Designing a nanobody against a Leptospira YokE-like PH domain

The nanobody covers a largely helical surface, edged by a strand, on a YokE-like PH domain-containing protein from Leptospira. The structures and effects described here are computed, not measured, with each outcome drawn from a comparison of predicted interfaces.

Target, possibly one domain of the protein: MNHSIEESARKRIEREAKSLIKYGYGTVCSEKENELGLCLFHYKQKDKSLYLRTRGLEWGSEKVFFKEIEKVGFASLKEITLLGAKAARKEMDIELSMQNGNRIKLTFPFPVFSILATLLHQLAELSKSSPENHK

Starting nanobody: QVQLQESGGGLVQAGGSLRLSCAASGYPFSLLLFGWYRQAPGKEREFVAAIDLGSDTTYADSVKGRFTISRDNAKNTVYLQMNSLKPEDTAVYYCAAFRLGLRLRDYWGQGTQVTVSS

This is the structural model for those sequences.
């Protein structure tokens, strides 16, 4: 991910993180920078933490670079379209299909699921729009 | 906000095919989920098909194998290809869009009539 793409990703993540924090989900991240970049957002669910960083995310022990995401999937698509507002009472799954063929499932309350699924879709698409999406 | 316009409905003989289109505007198309629904006279509106941001799809059992939902992000359009049509498929077909956020928001078209003659 080049600097221009990474800066665009940072702005999008910071905007969505502010929204989630205002709604009562998660906090600004204080963790040190690592290979996935600056930490921007932390959300703890029971024994597992989500960290959103400038180049990727951590979910429990899983580390995921945005540039390695092939596709973001929704296991609950039919439920979302049938339940409407009732879907907001449920935990929902995001399924990441990785470029190496692996699949990673993340499960969140609807507001976190909804914001994160959209954000990850955008970040994966942003990474694909650059012929120089390395690093 | 999101505005949806269906087209492509009409009269067709059983066994025939139709392709419905739904043009969307007023919000970034690639950030919307879409669904097709139908309502026959005297019946409740029922789910037909849906497509997510990554183009994964799901279908009602009654249309699996005959209908295909697809999206073209470059044309801001969602399609429903309907093959092997039956008189039971006769209904007004509605396009719906779903905007994810802290709350789910839905938007609906005015519908297009599909009539399958025996």
């Amino acid at each position: 991910m080049n600097h221009s793409i990474e800066e665009s990703a940072r702005k999008r993540i910071e905007r969505e993180a502010k929204s989630l924090i205002k709604y009562g989900y998660g906090t600004v991240c204080s963790e040190k920078e690592n290979e996935l970049g600056l930490c921007l957002f932390h959300y703890k669910q029971k024994d597992k933490s989500l960290y959103l960083r400038t180049r990727g995310l951590e979910w429990g022990s899983e580390k995921v670079f945005f540039k390695e995401i092939e596709k973001v999937g929704f296991a609950s698509l039919k439920e979302i379209t049938l339940l409407g507002a009732k879907a907001a009472r449920k935990e929902m799954d995001i399924e990441l299909s990785m470029q190496n063929g692996n699949r990673i499932k993340l499960t969140f309350p609807f507001p976190v699921f909804s914001i994160l699924a959209t954000l990850l879709h955008q970040l994966a698409e942003l990474s694909k729009s650059s012929p120089e999406n390395h690093k | 906000q999101v505005q949806l316009q269906e087209s492509g409905g009409g009269l067709v003989q059983a066994g025939g095919s139709l392709r419905l289109s739904c043009a969307a505007s007023g919000y970034p198309f690639s950030l919307l989920l879409f669904g097709w629904y139908r309502q026959a006279p005297g019946k409740e509106r029922e789910f037909v098909a849906a497509i997510d941001l990554g183009s994964d799809t799901t279908y009602a059992d009654s249309v699996k194998g005959r209908f295909t939902i697809s999206r073209d992000n470059a044309k801001n359009t969602v399609y429903l290809q309907m093959n092997s049509l039956k008189p039971e498929d006769t209904a007004v077909y509605y396009c719906a869009a779903f905007r994810l956020g802290l709350r789910l928001r839905d938007y609906w078209g005015q519908g297009t009539q599909v009539t399958v003659s025996s």

Numbering runs sequentially along each chain, not by an antibody scheme. Each variant alters the binder in the best design so far and is judged against that design.

1. How would Leu53→Trp + Arg103→Gly change the binder's engagement with the target? Engagement is predicted to strengthen. In CDR2, Leu53 rests against the target's Phe74 and His121, and the broader tryptophan also reaches Val72, Ala117 and Thr118, bridging strand and helix. Position 103 in CDR3 only skims the target as either residue. The added coverage may explain the gain, though this variant cannot separate the substitutions. Both carry forward.

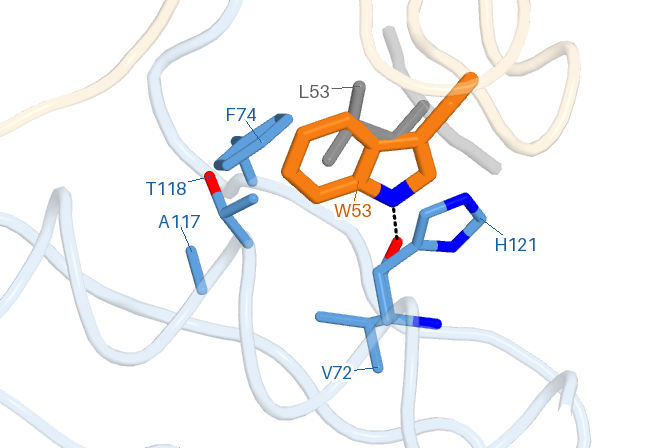
Leu53→Trp beside target Val72, Phe74, Ala117, Thr118 and His121, with the old side chain gray, the new one orange and target residues blue. Throughout, dashed lines are the polar contacts of just the one model drawn; a bond that most other predictions lack is treated as absent in the text.

2. Can you make Leu31→Asn + Asp52→Met without losing binding? No, predicted binding drops. In CDR1, asparagine trades leucine's packing against target Gln122 for a hydrogen bond. In CDR2, methionine keeps aspartate's contacts with target Phe74 and Leu77 and adds Gly73. The contacts offer no clear cause, and neither substitution is kept.

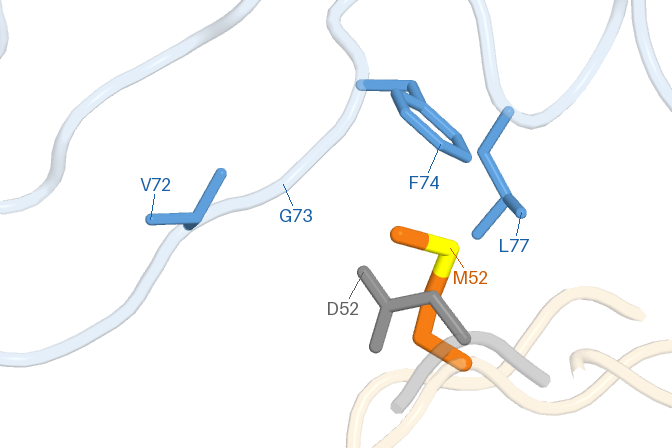
Asp52→Met with target Val72, Gly73, Phe74 and Leu77.

3. Does Gly101→Asp raise, lower or preserve binding? It is predicted to preserve it. Both CDR3 residues hydrogen-bond to target Ser114 through their backbone, which probably makes the side chain secondary. Gains elsewhere, including a salt bridge from binder Asp52 to target Lys71, bring no clear benefit. Glycine stays.

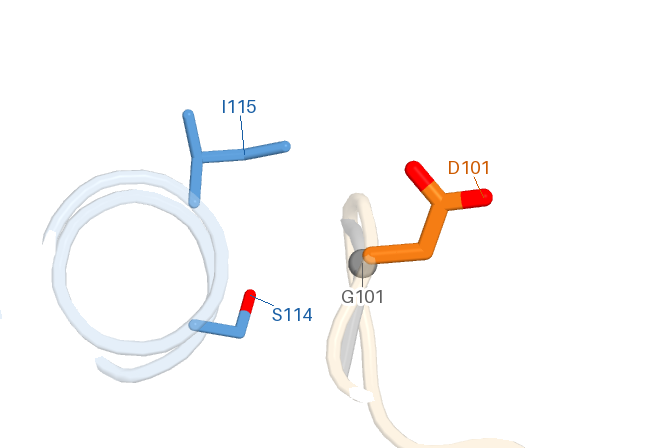
Gly101→Asp with target Ser114 and Ile115.

4. Is Thr58→Trp + Phe98→Asn predicted to improve on the best design so far? No, it is a large step backward. CDR2's Thr58 lies against target Leu77 and Lys78, whereas tryptophan keeps only Lys78. CDR3's Phe98 meets target Thr81, but asparagine finds no lasting partner. The binder's framework Phe47 also loses Lys78. The hold on this helix seems to loosen, through either substitution or both, and the pair is dropped.

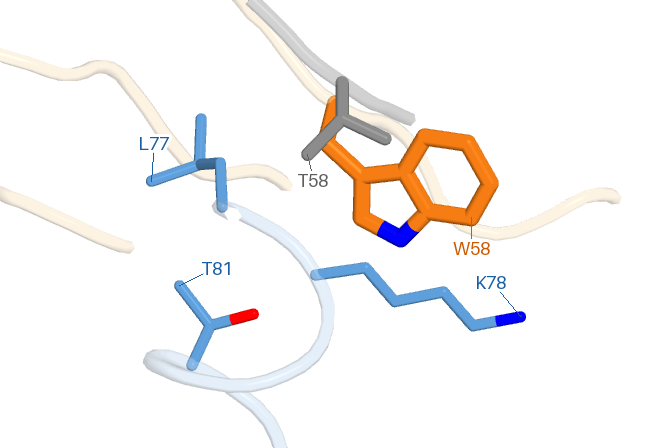
Thr58→Trp with target Leu77, Lys78 and Thr81.

5. What would Ser55→Gly + Asp106→Glu do to engagement? The model leaves it about unchanged. Position 55 in CDR2 has no consistent partner either way, and the longer glutamate in CDR3 just grazes target Gly84. Both seem too peripheral to matter, and neither is adopted.

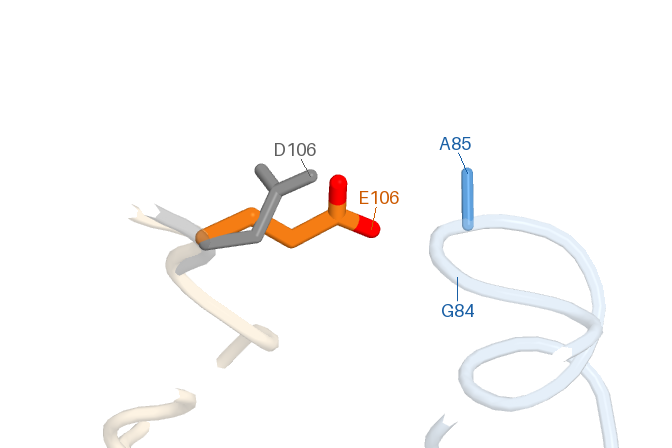
Asp106→Glu with target Gly84 and Ala85.

6. Could you order Trp53→Phe + Asp106→Glu without worrying about binding? Yes, binding is expected to hold steady. Phenylalanine gives up target Val72 and Ala117 but retains Phe74, Thr118 and His121, while glutamate brushes Gly84 and Ala85. A smaller aromatic ring appears sufficient here, but with no gain the design keeps Trp53 and Asp106.

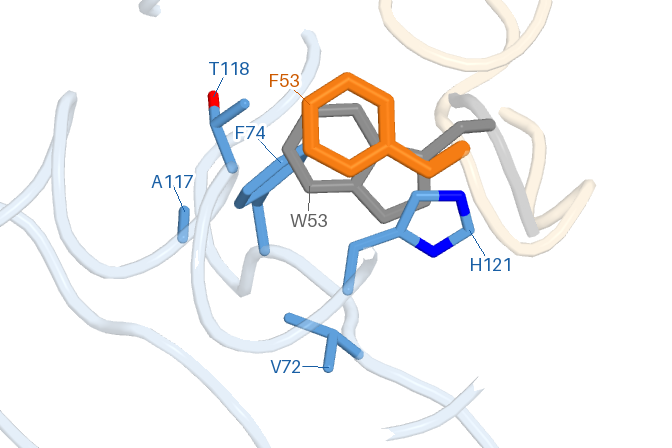
Trp53→Phe with target Val72, Phe74, Ala117, Thr118 and His121.

7. Will Leu104→Arg raise binding, lower it or preserve it? The prediction is that it raises it. This CDR3 leucine sits against target Ile80, Gly84 and Phe110. Arginine retains Phe110 and hydrogen-bonds to the backbone of Ile80, Leu82 and Gly84, where a helix ends. Helix ends expose carbonyl oxygens, which plausibly suit its positively charged tip. Neighboring CDR3 hydrogen bonds also rearrange. Arg104 carries forward.

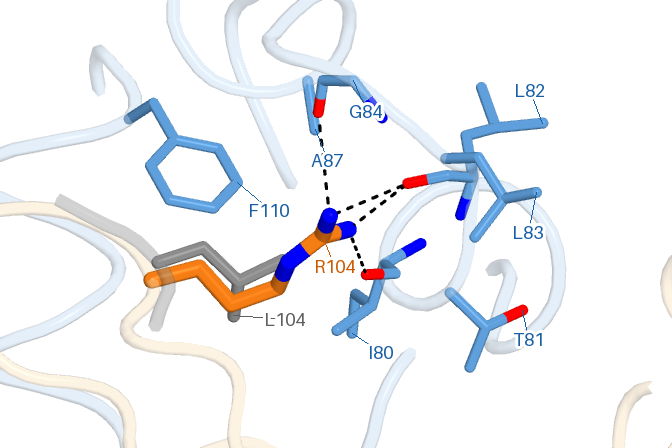
Leu104→Arg with target Ile80, Thr81, Leu82, Leu83, Gly84 and Phe110.

8. Is the Gly54→Asn variant predicted to be an improvement? Yes, it is. Glycine in CDR2 hardly reaches target Lys71, whereas asparagine leans on it and hydrogen-bonds to the backbone of Val72. Securing this strand apparently outweighs the hydrogen bonds lost from binder Ser30 to target His121 and from binder Arg104 to target Gly84. Asn54 joins the best design so far.

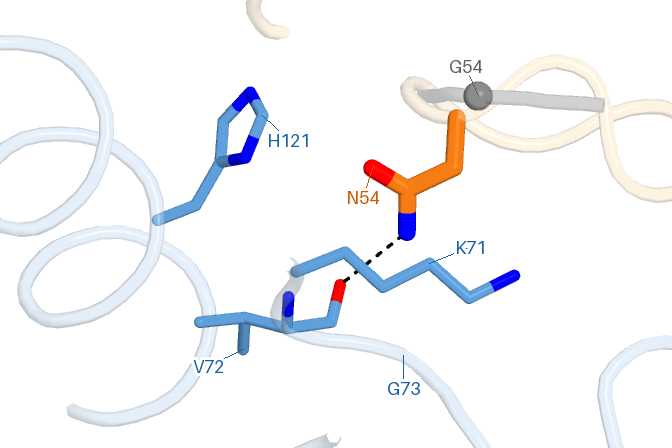
Gly54→Asn with target Lys71, Val72, Gly73 and His121.

9. How does Thr57→Ile affect engagement? Predicted engagement stays about the same. Either CDR2 side chain makes only glancing contact with target Leu77, so the more hydrophobic isoleucine probably has little to bury. Threonine remains.

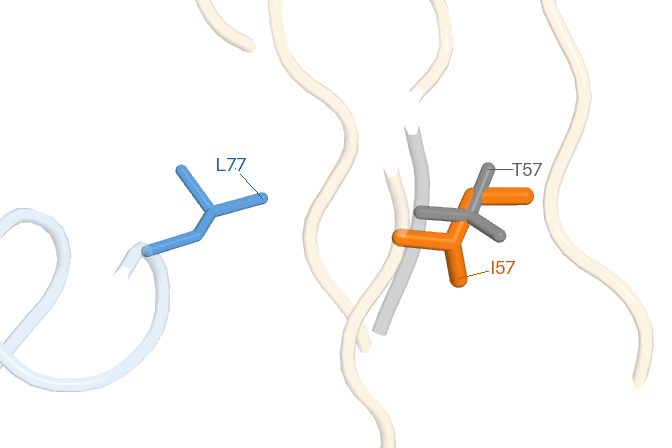
Thr57→Ile with target Leu77.

10. Can you introduce Trp53→Arg + Arg104→Trp and keep binding intact? No, binding is expected to fall. Arginine at 53 hydrogen-bonds to target Ala117 and Thr118, but loses Phe74 and the hydrogen bond that Trp53 now makes to Val72's backbone. Tryptophan at 104 covers target Ile80, Gly84 and Phe110 without arginine's hydrogen bonds. Either loss could be responsible, and both substitutions are discarded.

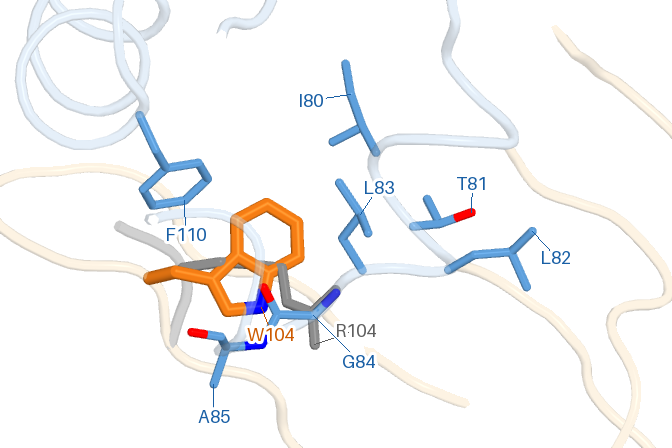
Arg104→Trp with target Ile80, Thr81, Leu82, Leu83, Gly84, Ala85 and Phe110.

11. Does Trp53→Leu raise, lower or preserve binding? It lowers predicted binding sharply. Leucine still meets target Phe74 and His121 but gives up Val72, Ala117 and Thr118. The binder's Leu33 and Leu100 also lose Phe74. Since phenylalanine is tolerated at 53, a flat aromatic ring seems to matter more than tryptophan's hydrogen bond, perhaps by steadying its neighbors. Trp53 stays.

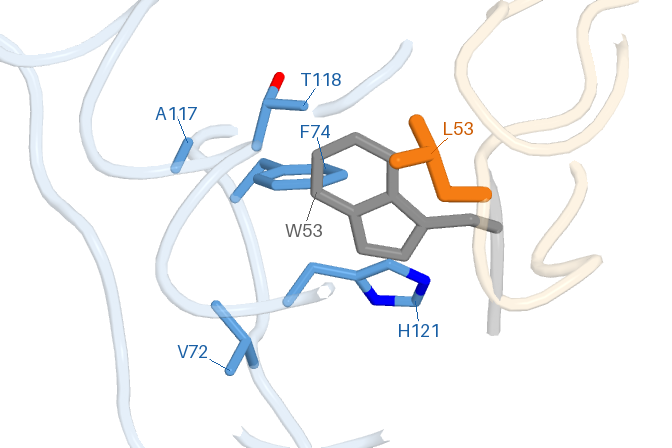
Trp53→Leu with target Val72, Phe74, Ala117, Thr118 and His121.

12. Is Thr57→Ser predicted to beat the best design so far? No, the two are roughly equal. Serine, like threonine and isoleucine, only skirts target Leu77, suggesting that this position contributes little. The design is left as it is.

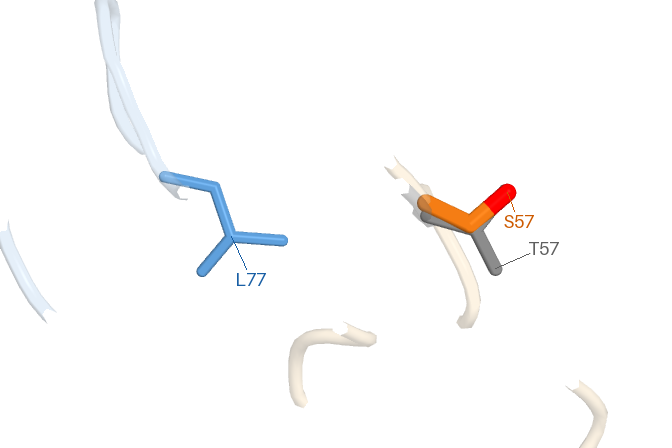
Thr57→Ser with target Leu77.

13. How would Leu102→Val alter engagement? It makes little difference in the model. The shorter CDR3 side chain still nestles against target Tyr23 and Ile115, although the backbone hydrogen bond to Ser114 disappears. Keeping the hydrophobic contact seems to be enough. Leucine is retained.

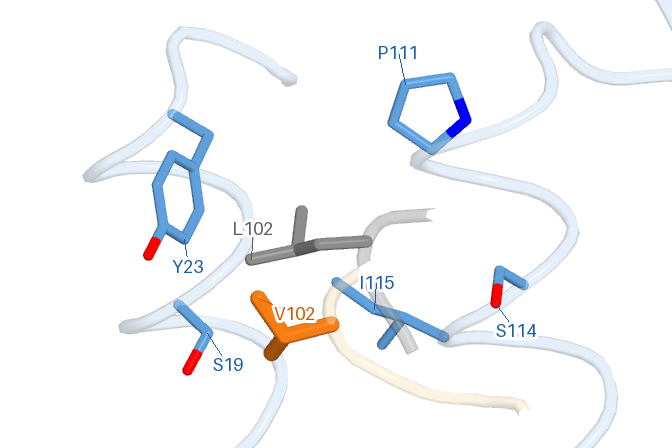
Leu102→Val with target Ser19, Tyr23, Pro111, Ser114 and Ile115.

14. Could you order Leu100→Arg without risking binding? No, a large drop is predicted. This CDR3 leucine touches target Phe74 and Ser114, and its backbone hydrogen-bonds to Thr118. Arginine keeps only Ser114. Binder residues 102 to 104 also lose hydrogen bonds, which new contacts from binder Arg105 do not offset. A long, charged side chain probably fits poorly beside Phe74 and displaces the loop. Leu100 stays.

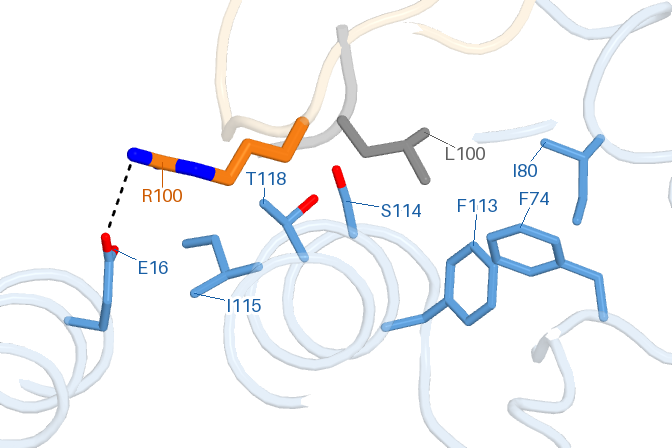
Leu100→Arg with target Glu16, Phe74, Ile80, Phe113, Ser114, Ile115 and Thr118.

15. Will Arg104→Leu raise, lower or preserve binding? The model says it lowers it. Leucine contacts target Ile80, Gly84 and Phe110 but cannot replace arginine's hydrogen bonds to the backbone of Ile80 and Leu83. CDR3 also loses backbone hydrogen bonds to target Ser114 and Thr118. As with tryptophan here, packing alone appears a poor substitute, so arginine is kept.

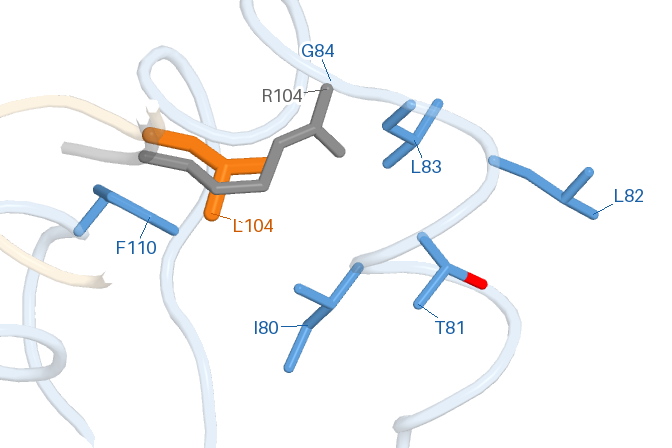
Arg104→Leu with target Ile80, Thr81, Leu82, Leu83, Gly84 and Phe110.

The best design overall is variant 8, which carries Leu53→Trp + Gly54→Asn + Arg103→Gly + Leu104→Arg. It is predicted to bind far better than the starting nanobody, and its interface is modelled with confidence.

Final nanobody: QVQLQESGGGLVQAGGSLRLSCAASGYPFSLLLFGWYRQAPGKEREFVAAIDWNSDTTYADSVKGRFTISRDNAKNTVYLQMNSLKPEDTAVYYCAAFRLGLGRRDYWGQGTQVTVSS

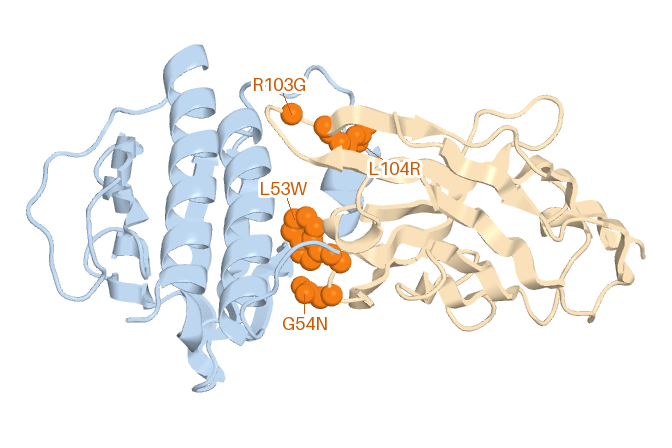
The final complex, with the target pale blue, the binder pale orange and side chains that differ from the start shown as orange spheres.

For this target, the predictions favor nonpolar packing around its Phe74, flanked by hydrogen bonds to its backbone. The binder does best with an aromatic ring at 53, spanning target Phe74, Thr118 and His121, and with leucine at 100. Asparagine at 54 suits the target's strand at Val72, and arginine at 104 suits the helix end near Ile80. Leucine or valine serves at 102, while 55, 57, 101 and 106 tolerate the substitutions tried.

The predictions argue against leucine at 53, arginine at 100 and replacing Arg104 with a hydrophobic residue. They also favor keeping the binder's Thr58 and Phe98, and its Leu31 and Asp52, although these are tested only in pairs.